# Minibinder design review: an Agaricomycetidae thioredoxin domain-containing protein

The target was a thioredoxin domain-containing protein from Agaricomycetidae.

Target sequence: MPIYIADPSIDPVSLQTVPEKYLIFYASVVDGKMWCPDCVDVDPLIQEAFSGEDKPGALLVYVGNRTQWKTPSNIFRQAPWKVTGVPAIVKVKDGHPGERIVEGEITRDRLAEFVKAD

Starting binder sequence: QNPAAAEYEAQLSPEQRERFEALRRQMRRVVGRLRRQGAPPAEIRAVARAFHRLLRVPRPPRQ

Co-folded model of the target and the binder:
């Protein structure tokens, strides 16, 4: 199954009830490219882990441009998700944020272990 | 222009965009009615969730 892009108008509370087990938080695309190079760098690993017939379901959430993201009141920085950096992958457990893997933690082996532990 | 929406909008045909706008109007009507009736927040969230699921789009696979 493909990775899906969330409705941009979705509120953070509604993300708690999506059917996907994983949320992926990425820098938004500006002028054809995500403004965060780390998001660009991990994208092949994200595709390997979540894009495909036997892969777990994941929902991709763009957090905004650099200015929107650096604002402390950004809705994804606040409860319930409390995302501190992008890229980030957060498990959804019983409608709540669960375990997560963020930024430089996202390597091939650690991501494989993160997804396997389900 | 909302940069958070750019990748999402790139996946929509003009026909899908029109349908999605209609779905958003319908969602606002239903949610608004439930709020006026004093419906529990969980019921309102469940309705919003159903609409947001219809409004997600597949990301193209990497080339």
């Amino acid at each position: 199954m493909p990775i899906y892009i969330a409705d941009p108008s979705i509120d953070p509370v509604s993300l708690q009830t999506v059917p996907e087990k994983y949320l992926i938080f990425y820098a938004s695309v500006v002028d054809g490219k995500m403004w965060c190079p780390d998001c660009v760098d991990v994208d092949p690993l994200i595709q390997e882990a979540f894009s495909g017939e036997d892969k777990p379901g994941a929902l991709l959430v763009y957090v905004g441009n650099r200015t929107q993201w650096k604002t402390p009141s950004n809705i994804f920085r606040q409860a319930p998700w409390k995302v501190t950096g992008v890229p980030a992958i957060v498990k959804v457990k019983d409608g709540h944020p669960g375990e997560r893997i963020v930024e430089g933690e996202i390597t091939r082996d650690r991501l494989a272990e993160f997804v396997k532990a389900d | 222009q909302n940069p958070a929406a750019a990748e999402y909008e790139a996946q929509l045909s003009p026909e899908q965009r029109e349908r999605f706008e209609a779905l958003r109007r319908q969602m606002r009507r239903v949610v608004g009615r439930l709020r006026r009736q004093g419906a529990p927040p969980a019921e309102i969230r469940a309705v919003a969730r159903a609409f947001h699921r219809l409004l997600r789009v597949p990301r193209p696979p990497r080339q």

Every structure and outcome here was predicted by computer, and nothing was measured in a laboratory.

## 1. P3S and P58I

Mutating the binder with P3S and P58I caused a large predicted loss against the starting design, which remained the reference. Binder P3 had rested against target N65, and binder P58, in the C-terminal tail, against target P2 and Y4. The candidate could not be placed reliably. Removing the prolines may have loosened both ends of the binder, but their effects were not separated.

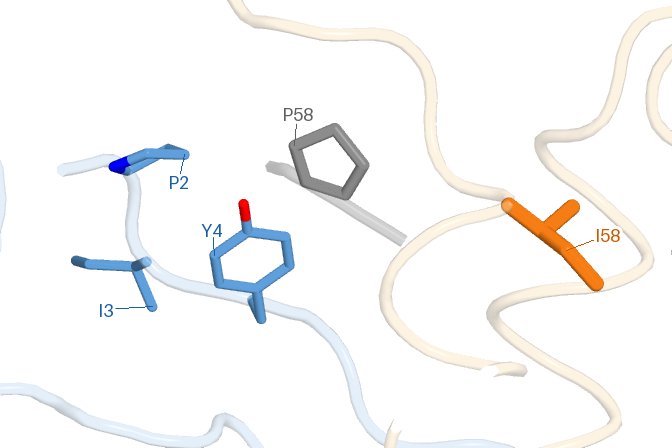
P58I overlaid on the reference pose near target P2, I3 and Y4, with the old side chain gray, the new one orange and target residues blue. Here and below, any dashes link polar atoms that lie close in one sampled model; the text counts only contacts that most of the models share.

## 2. P58Y and R62Q

P58Y with R62Q ranked far lower than the reference. Both sat in the binder's tail, where P58 had met target P2 and Y4, and R62 had made a backbone hydrogen bond with target Q47. No dependable pose emerged. Tyrosine may have been a poor substitute for proline's compact, backbone-restraining ring.

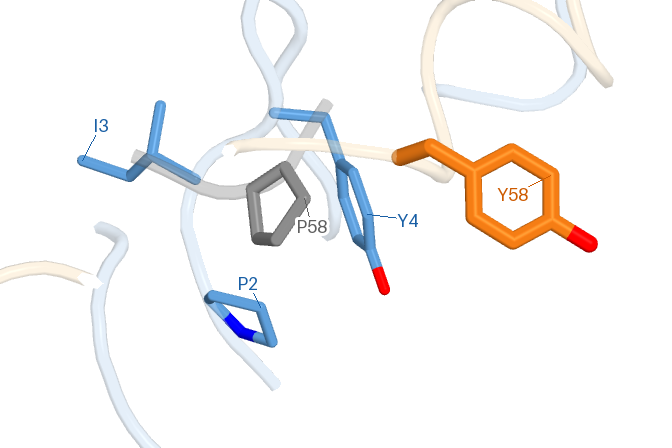
P58Y superimposed on the reference pose beside target P2, I3 and Y4.

## 3. R59V

R59V alone improved predicted binding, and this candidate became the reference. The tail arginine had contacted target I5 and L60 and formed a salt bridge with target D43. Valine gave up that bridge, kept the backbone hydrogen bond with target I3, and nestled against target I3 and I5. A β-branched, nonpolar residue probably suited both these isoleucines and the strand-like backbone pairing.

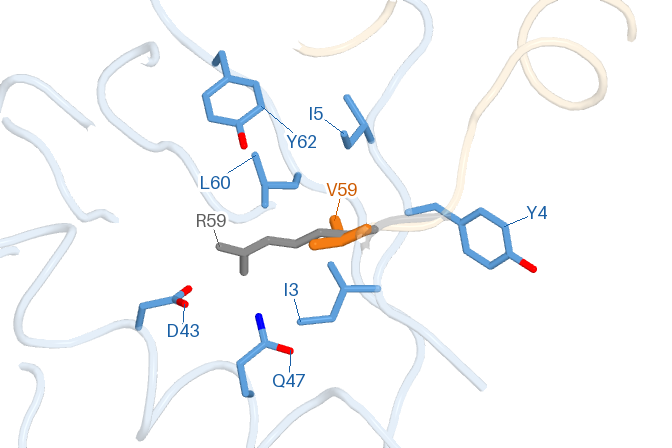
R59V among target I3, I5, D43 and L60.

## 4. Q11D and V59R

With Q11D and the reversion V59R, the modelled interaction got weaker. Binder Q11, in a loop, had only grazed target I5, while V59 had lain against target I3 and I5. The new pose was uncertain. The loss agreed with the earlier preference for valine, although a charge near target I5 may also have contributed.

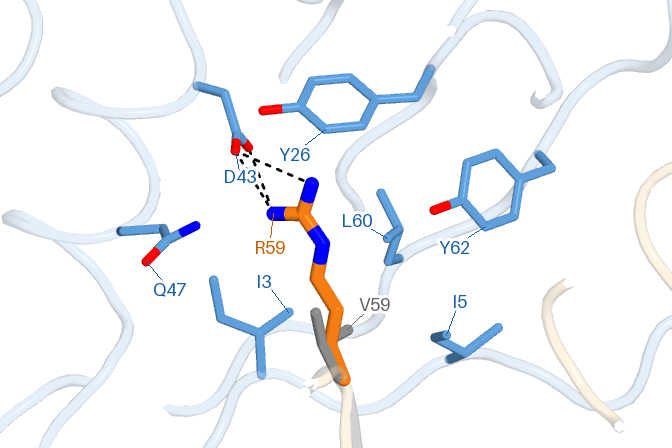
V59R with target I3, I5, D43 and L60 nearby.

## 5. R49K and V57A

The candidate carrying R49K and V57A underperformed badly in silico. Binder R49, on helix 3, had hydrogen-bonded to target T17, and V57 had both paired its backbone with target I5 and packed against it. Shorter side chains may have weakened either site, but there was no trustworthy pose to check.

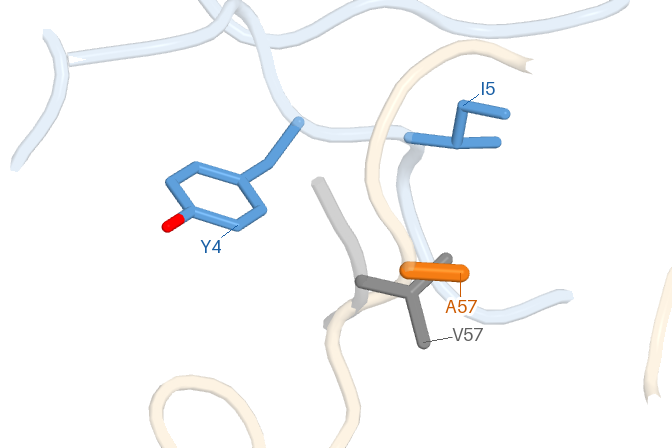
V57A next to target Y4 and I5.

## 6. R45T and P58W

Predicted binding was sharply reduced by R45T and P58W. Binder R45, on helix 3, had only brushed target V13, whereas P58 had sat against target P2 and Y4. The candidate's placement was unresolved. As with isoleucine and tyrosine, the loss suggested a need for proline at 58, though each replacement came with another mutation.

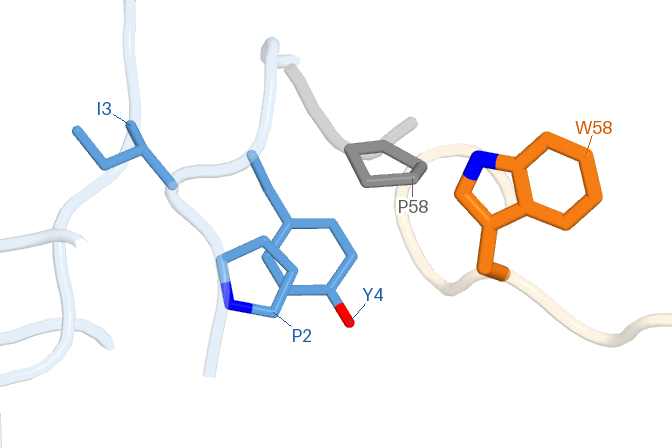
P58W laid onto the reference pose by target P2, I3 and Y4.

## 7. A4G, Q11F, M27F and A48L

Together, A4G, Q11F, M27F and A48L gave a predicted gain and were carried forward. Binder F11 packed against target I5, which glutamine had hardly reached, and F27 on helix 2 met target I10, where methionine had made no lasting contact. Binder L48 skimmed target D11, S14 and T17, while G4 kept only a trace of alanine's contact with target Y62.

Elsewhere, binder P3 gained target G64 and F76, and H52 lost a hydrogen bond to target D7. Covering the isoleucines with aromatic rings was a plausible benefit, but no mutation was tested alone.

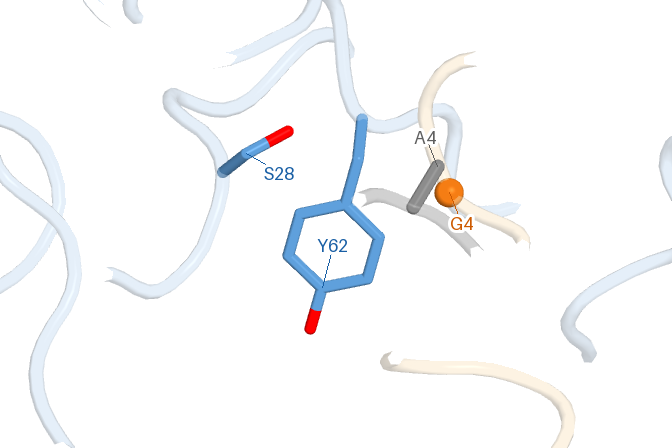
A4G near target S28 and Y62.

## 8. E7D, Y8F, R56T and V59R

Combining E7D, Y8F, R56T and V59R made the modelled interaction much weaker. On binder helix 1, E7 had hydrogen-bonded to the backbone of target V29, and Y8 had covered target I5 through P8. In the tail, R56 had formed a salt bridge with target E20, and V59 had touched target I3, I5 and L60. Without a reliable pose, aspartate's shorter reach, the missing charge at 56 and the loss of valine all remained possible causes.

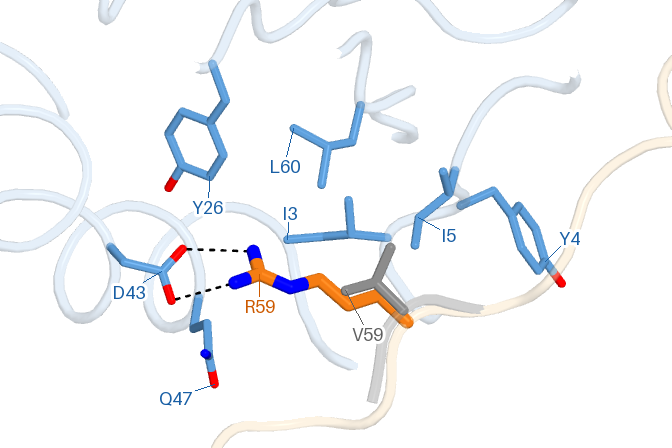
V59R alongside target I3, Y4, I5, D43 and L60.

## 9. Y8R, R24G, L55P and R56L

A large predicted loss followed Y8R, R24G, L55P and R56L. Binder R24 and R56 had formed salt bridges with target D7 and E20, respectively, while Y8 and L55 had both leaned on target D7. The candidate found no convincing position. Neither original bridge was chemically possible any longer, and glycine and proline may also have destabilized helices 2 and 3.

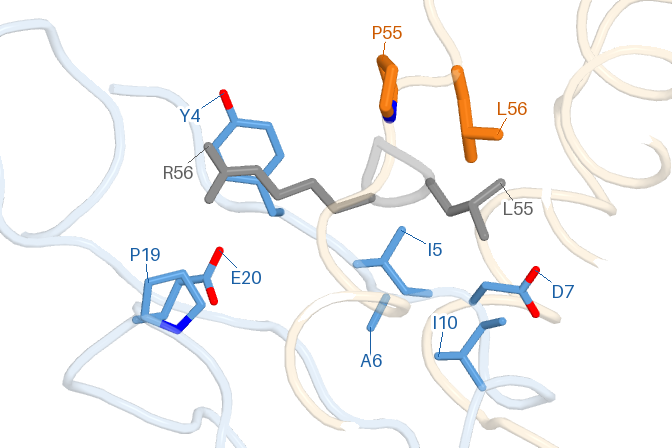
L55P and R56L overlaid on the reference pose near target Y4, D7, I10 and E20.

## 10. F27H, R56K, V57I and R62L

F27H, R56K, V57I and R62L together ranked far below the reference. Binder F27 had contacted target I10, R56 target Y4 and E20, V57 the backbone of target I5, and R62 target D43. The new contacts could not be read with confidence. Keeping a positive charge at 56 and branching at 57 was not enough in this combination, and no single cause could be assigned.

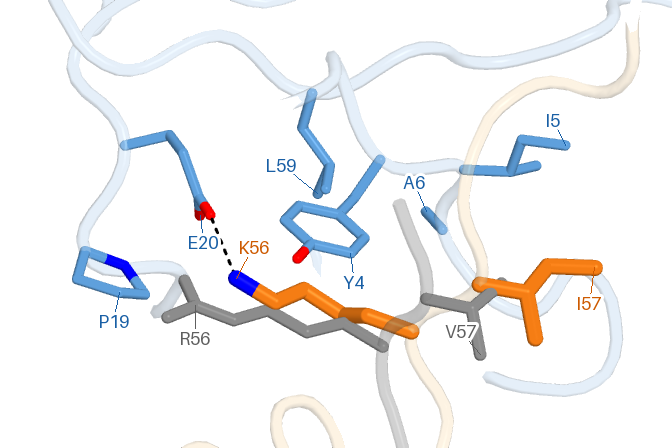
R56K and V57I beside target Y4, I5 and E20.

## 11. F20K and R33L

The candidate with F20K and R33L outperformed the reference in silico and replaced it. Neither helix 2 position touched the target consistently, before or after. Elsewhere, binder Y8 gained a hydrogen bond to target D7, A5 met target P8 and R49 met target V18, while P3 lost target F76. Direct contacts did not explain the gain, which may have come from a subtle adjustment of the helices.

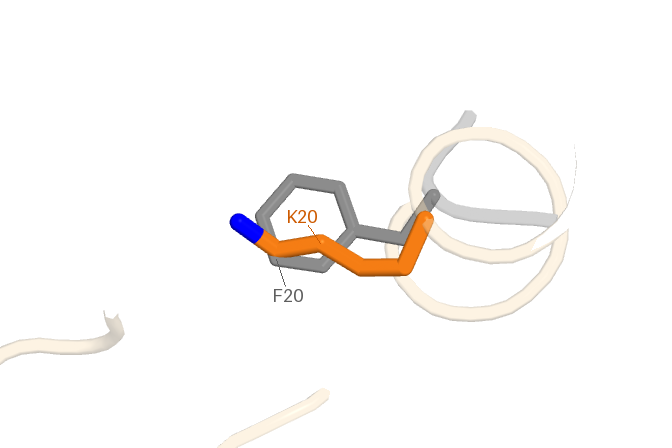
F20K, with no target residue close enough to draw.

## 12. Y8M and R62Y

Y8M and R62Y greatly reduced predicted binding. Binder Y8 had spanned target I5 through P8 and hydrogen-bonded to target D7, but methionine reached only target I5. Tyrosine at binder position 62 made no stable contact, giving up arginine's salt bridge with target D43 and its packing against target Q47. The binder shifted, bringing its E9 and K20 near target D7. Either lost attachment could have allowed the slip.

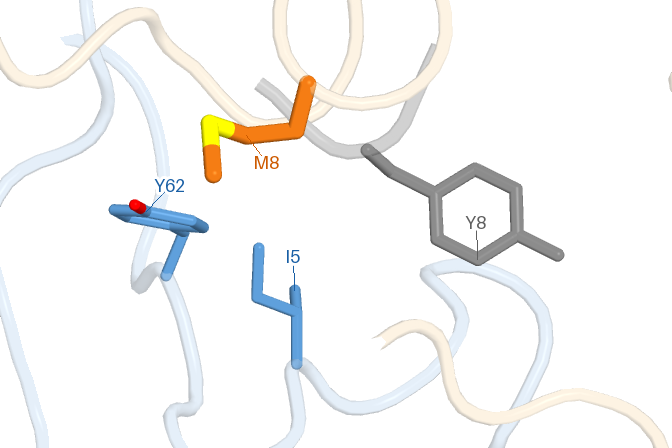
Y8M near target I5 and Y62, with the old binder laid onto the new pose.

## 13. Y8E and R49D

The modelled interaction became far weaker with Y8E and R49D. The pose moved, and binder residue 8 left target I5 through P8 for target S28, V29 and Y62. Binder D49 hydrogen-bonded to target T17 but lacked arginine's packing against target V18 and P19. Repulsion from target D7 may have displaced the new glutamate, and fresh hydrogen bonds evidently did not compensate.

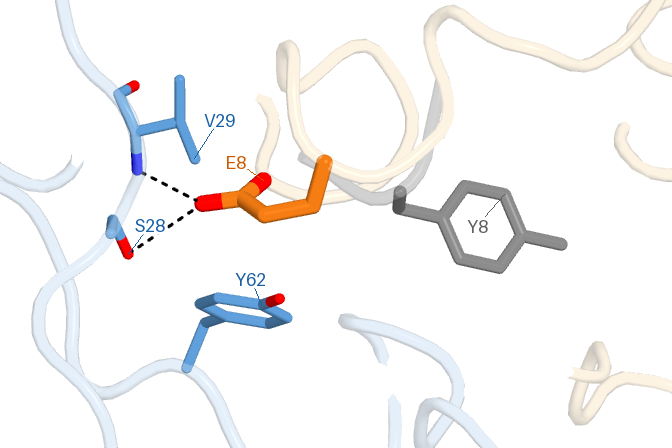
Y8E by target S28, V29 and Y62, with the old binder superimposed on the new pose.

## 14. L48V and L55N

L48V with L55N ranked higher, and both helix 3 mutations entered the reference. Binder N55 kept leucine's contact with target D7 and added a hydrogen bond to it. At binder position 48, packing moved from target S14 to T17, while neighboring R49 settled against target T17 and left target V18 and P19. An amide probably suited the aspartate better than leucine had, although the gain belonged to the pair.

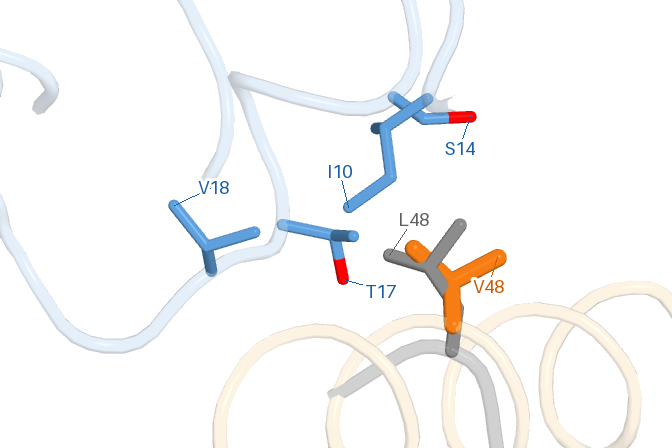
L48V among target I10, S14, T17 and V18.

## 15. R45W

On its own, R45W produced a predicted loss. Both arginine and tryptophan lay against target T17, but binder V48 moved from target T17 to I10, and V57 lost its packing against target I5. The bulky, rigid ring may have disturbed the seating of helix 3, even though some contacts were gained elsewhere.

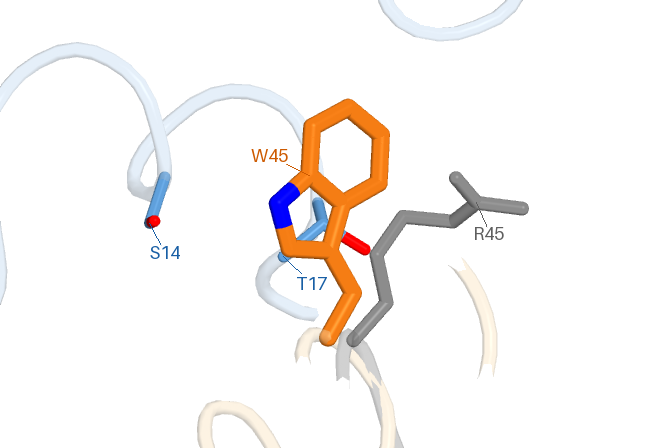
R45W next to target S14 and T17.

## 16. V57S

The single mutation V57S underperformed by a wide margin in silico. Serine preserved the backbone hydrogen bond with target I5 but lost valine's packing against it. Farther away, binder E7 lost its hydrogen bond to target V29 and its contact with target Y62. Backbone pairing alone therefore seemed insufficient. Valine's particular size may have mattered too, since alanine and isoleucine had both appeared in losing combinations.

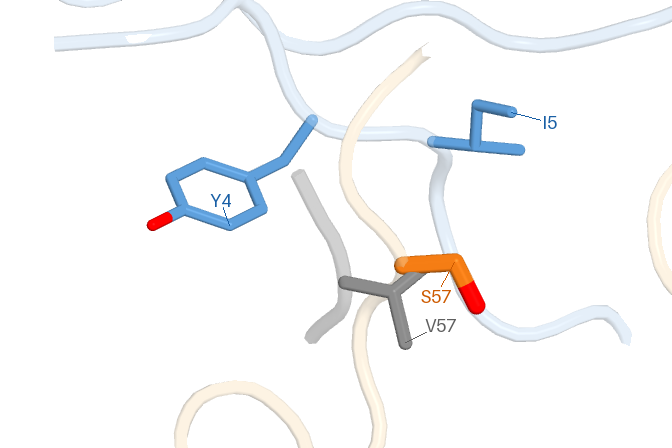
V57S beside target Y4 and I5.

## 17. R45A and R56Q

Predicted binding fell steeply with R45A and R56Q. Binder A45 still touched target T17 and Q56 still touched target Y4, but the salt bridge with target E20 was gone. That charge pair was a plausible cause, though R45A was not tested separately. Lysine had also appeared at 56 in a losing candidate, so arginine's shape may have counted as well.

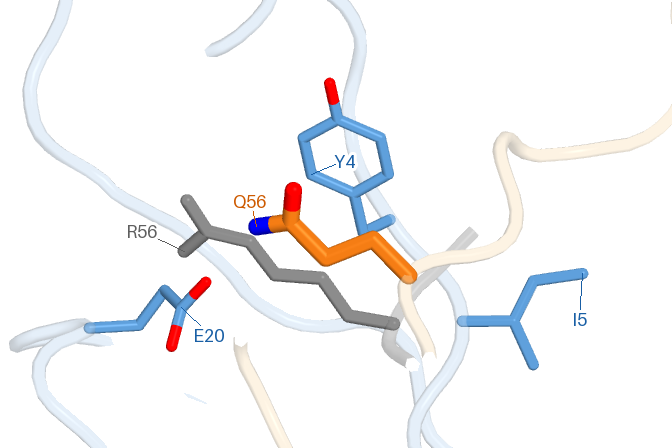
R56Q with target Y4, I5 and E20.

## 18. H52G

H52G alone ranked far lower than the reference. From helix 3, binder H52 had fitted among target A6, I10, V18, E20 and L59 and hydrogen-bonded to target E20. With glycine, no credible pose remained. Removing the ring probably emptied this largely nonpolar site, and glycine's flexibility may also have weakened the helix.

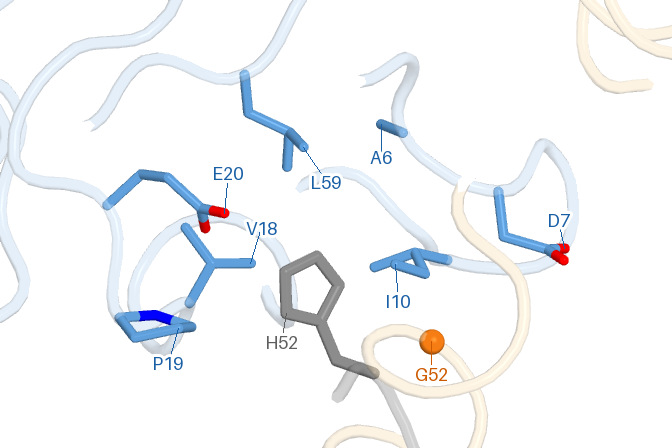
H52G surrounded by target A6, I10, V18, E20 and L59.

## The final design and what the predictions favored

Candidate 14 was the best overall. It ranked far higher than the start, had a confidently predicted interface, and carried A4G, Q11F, F20K, M27F, R33L, A48V, L55N and R59V.

Final binder sequence: QNPGAAEYEAFLSPEQRERKEALRRQFRRVVGLLRRQGAPPAEIRAVVRAFHRLNRVPVPPRQ

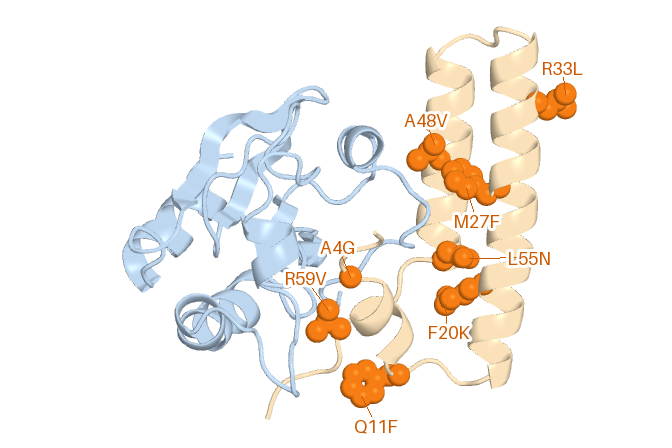
The final complex, with the target pale blue, the binder pale orange and side chains that differ from the start as orange spheres.

The predictions favored a binder tail that paired its backbone with target I3 and I5 and added compact, branched, nonpolar side chains at 57 and 59. They also favored histidine at binder position 52, filling the site beside target I10, V18 and E20, and arginine over tryptophan at 45. Single mutations supported each of these preferences.

Combined mutations gave less direct support for binder P58 against target P2 and Y4, R56 opposite target E20, and phenylalanines at 11 and 27 near the target's isoleucines. Around target D7, the favored arrangement combined the ring and hydroxyl of binder Y8, the positive charge of R24 and the amide of N55.

The predictions argued against removing the side chain at binder position 52, putting a small polar residue at 57 or restoring arginine at 59. Less conclusively, they also disfavored replacing binder Y8, R56 or P58, placing an acidic residue opposite target D7, and introducing glycine or proline into the contacting helices.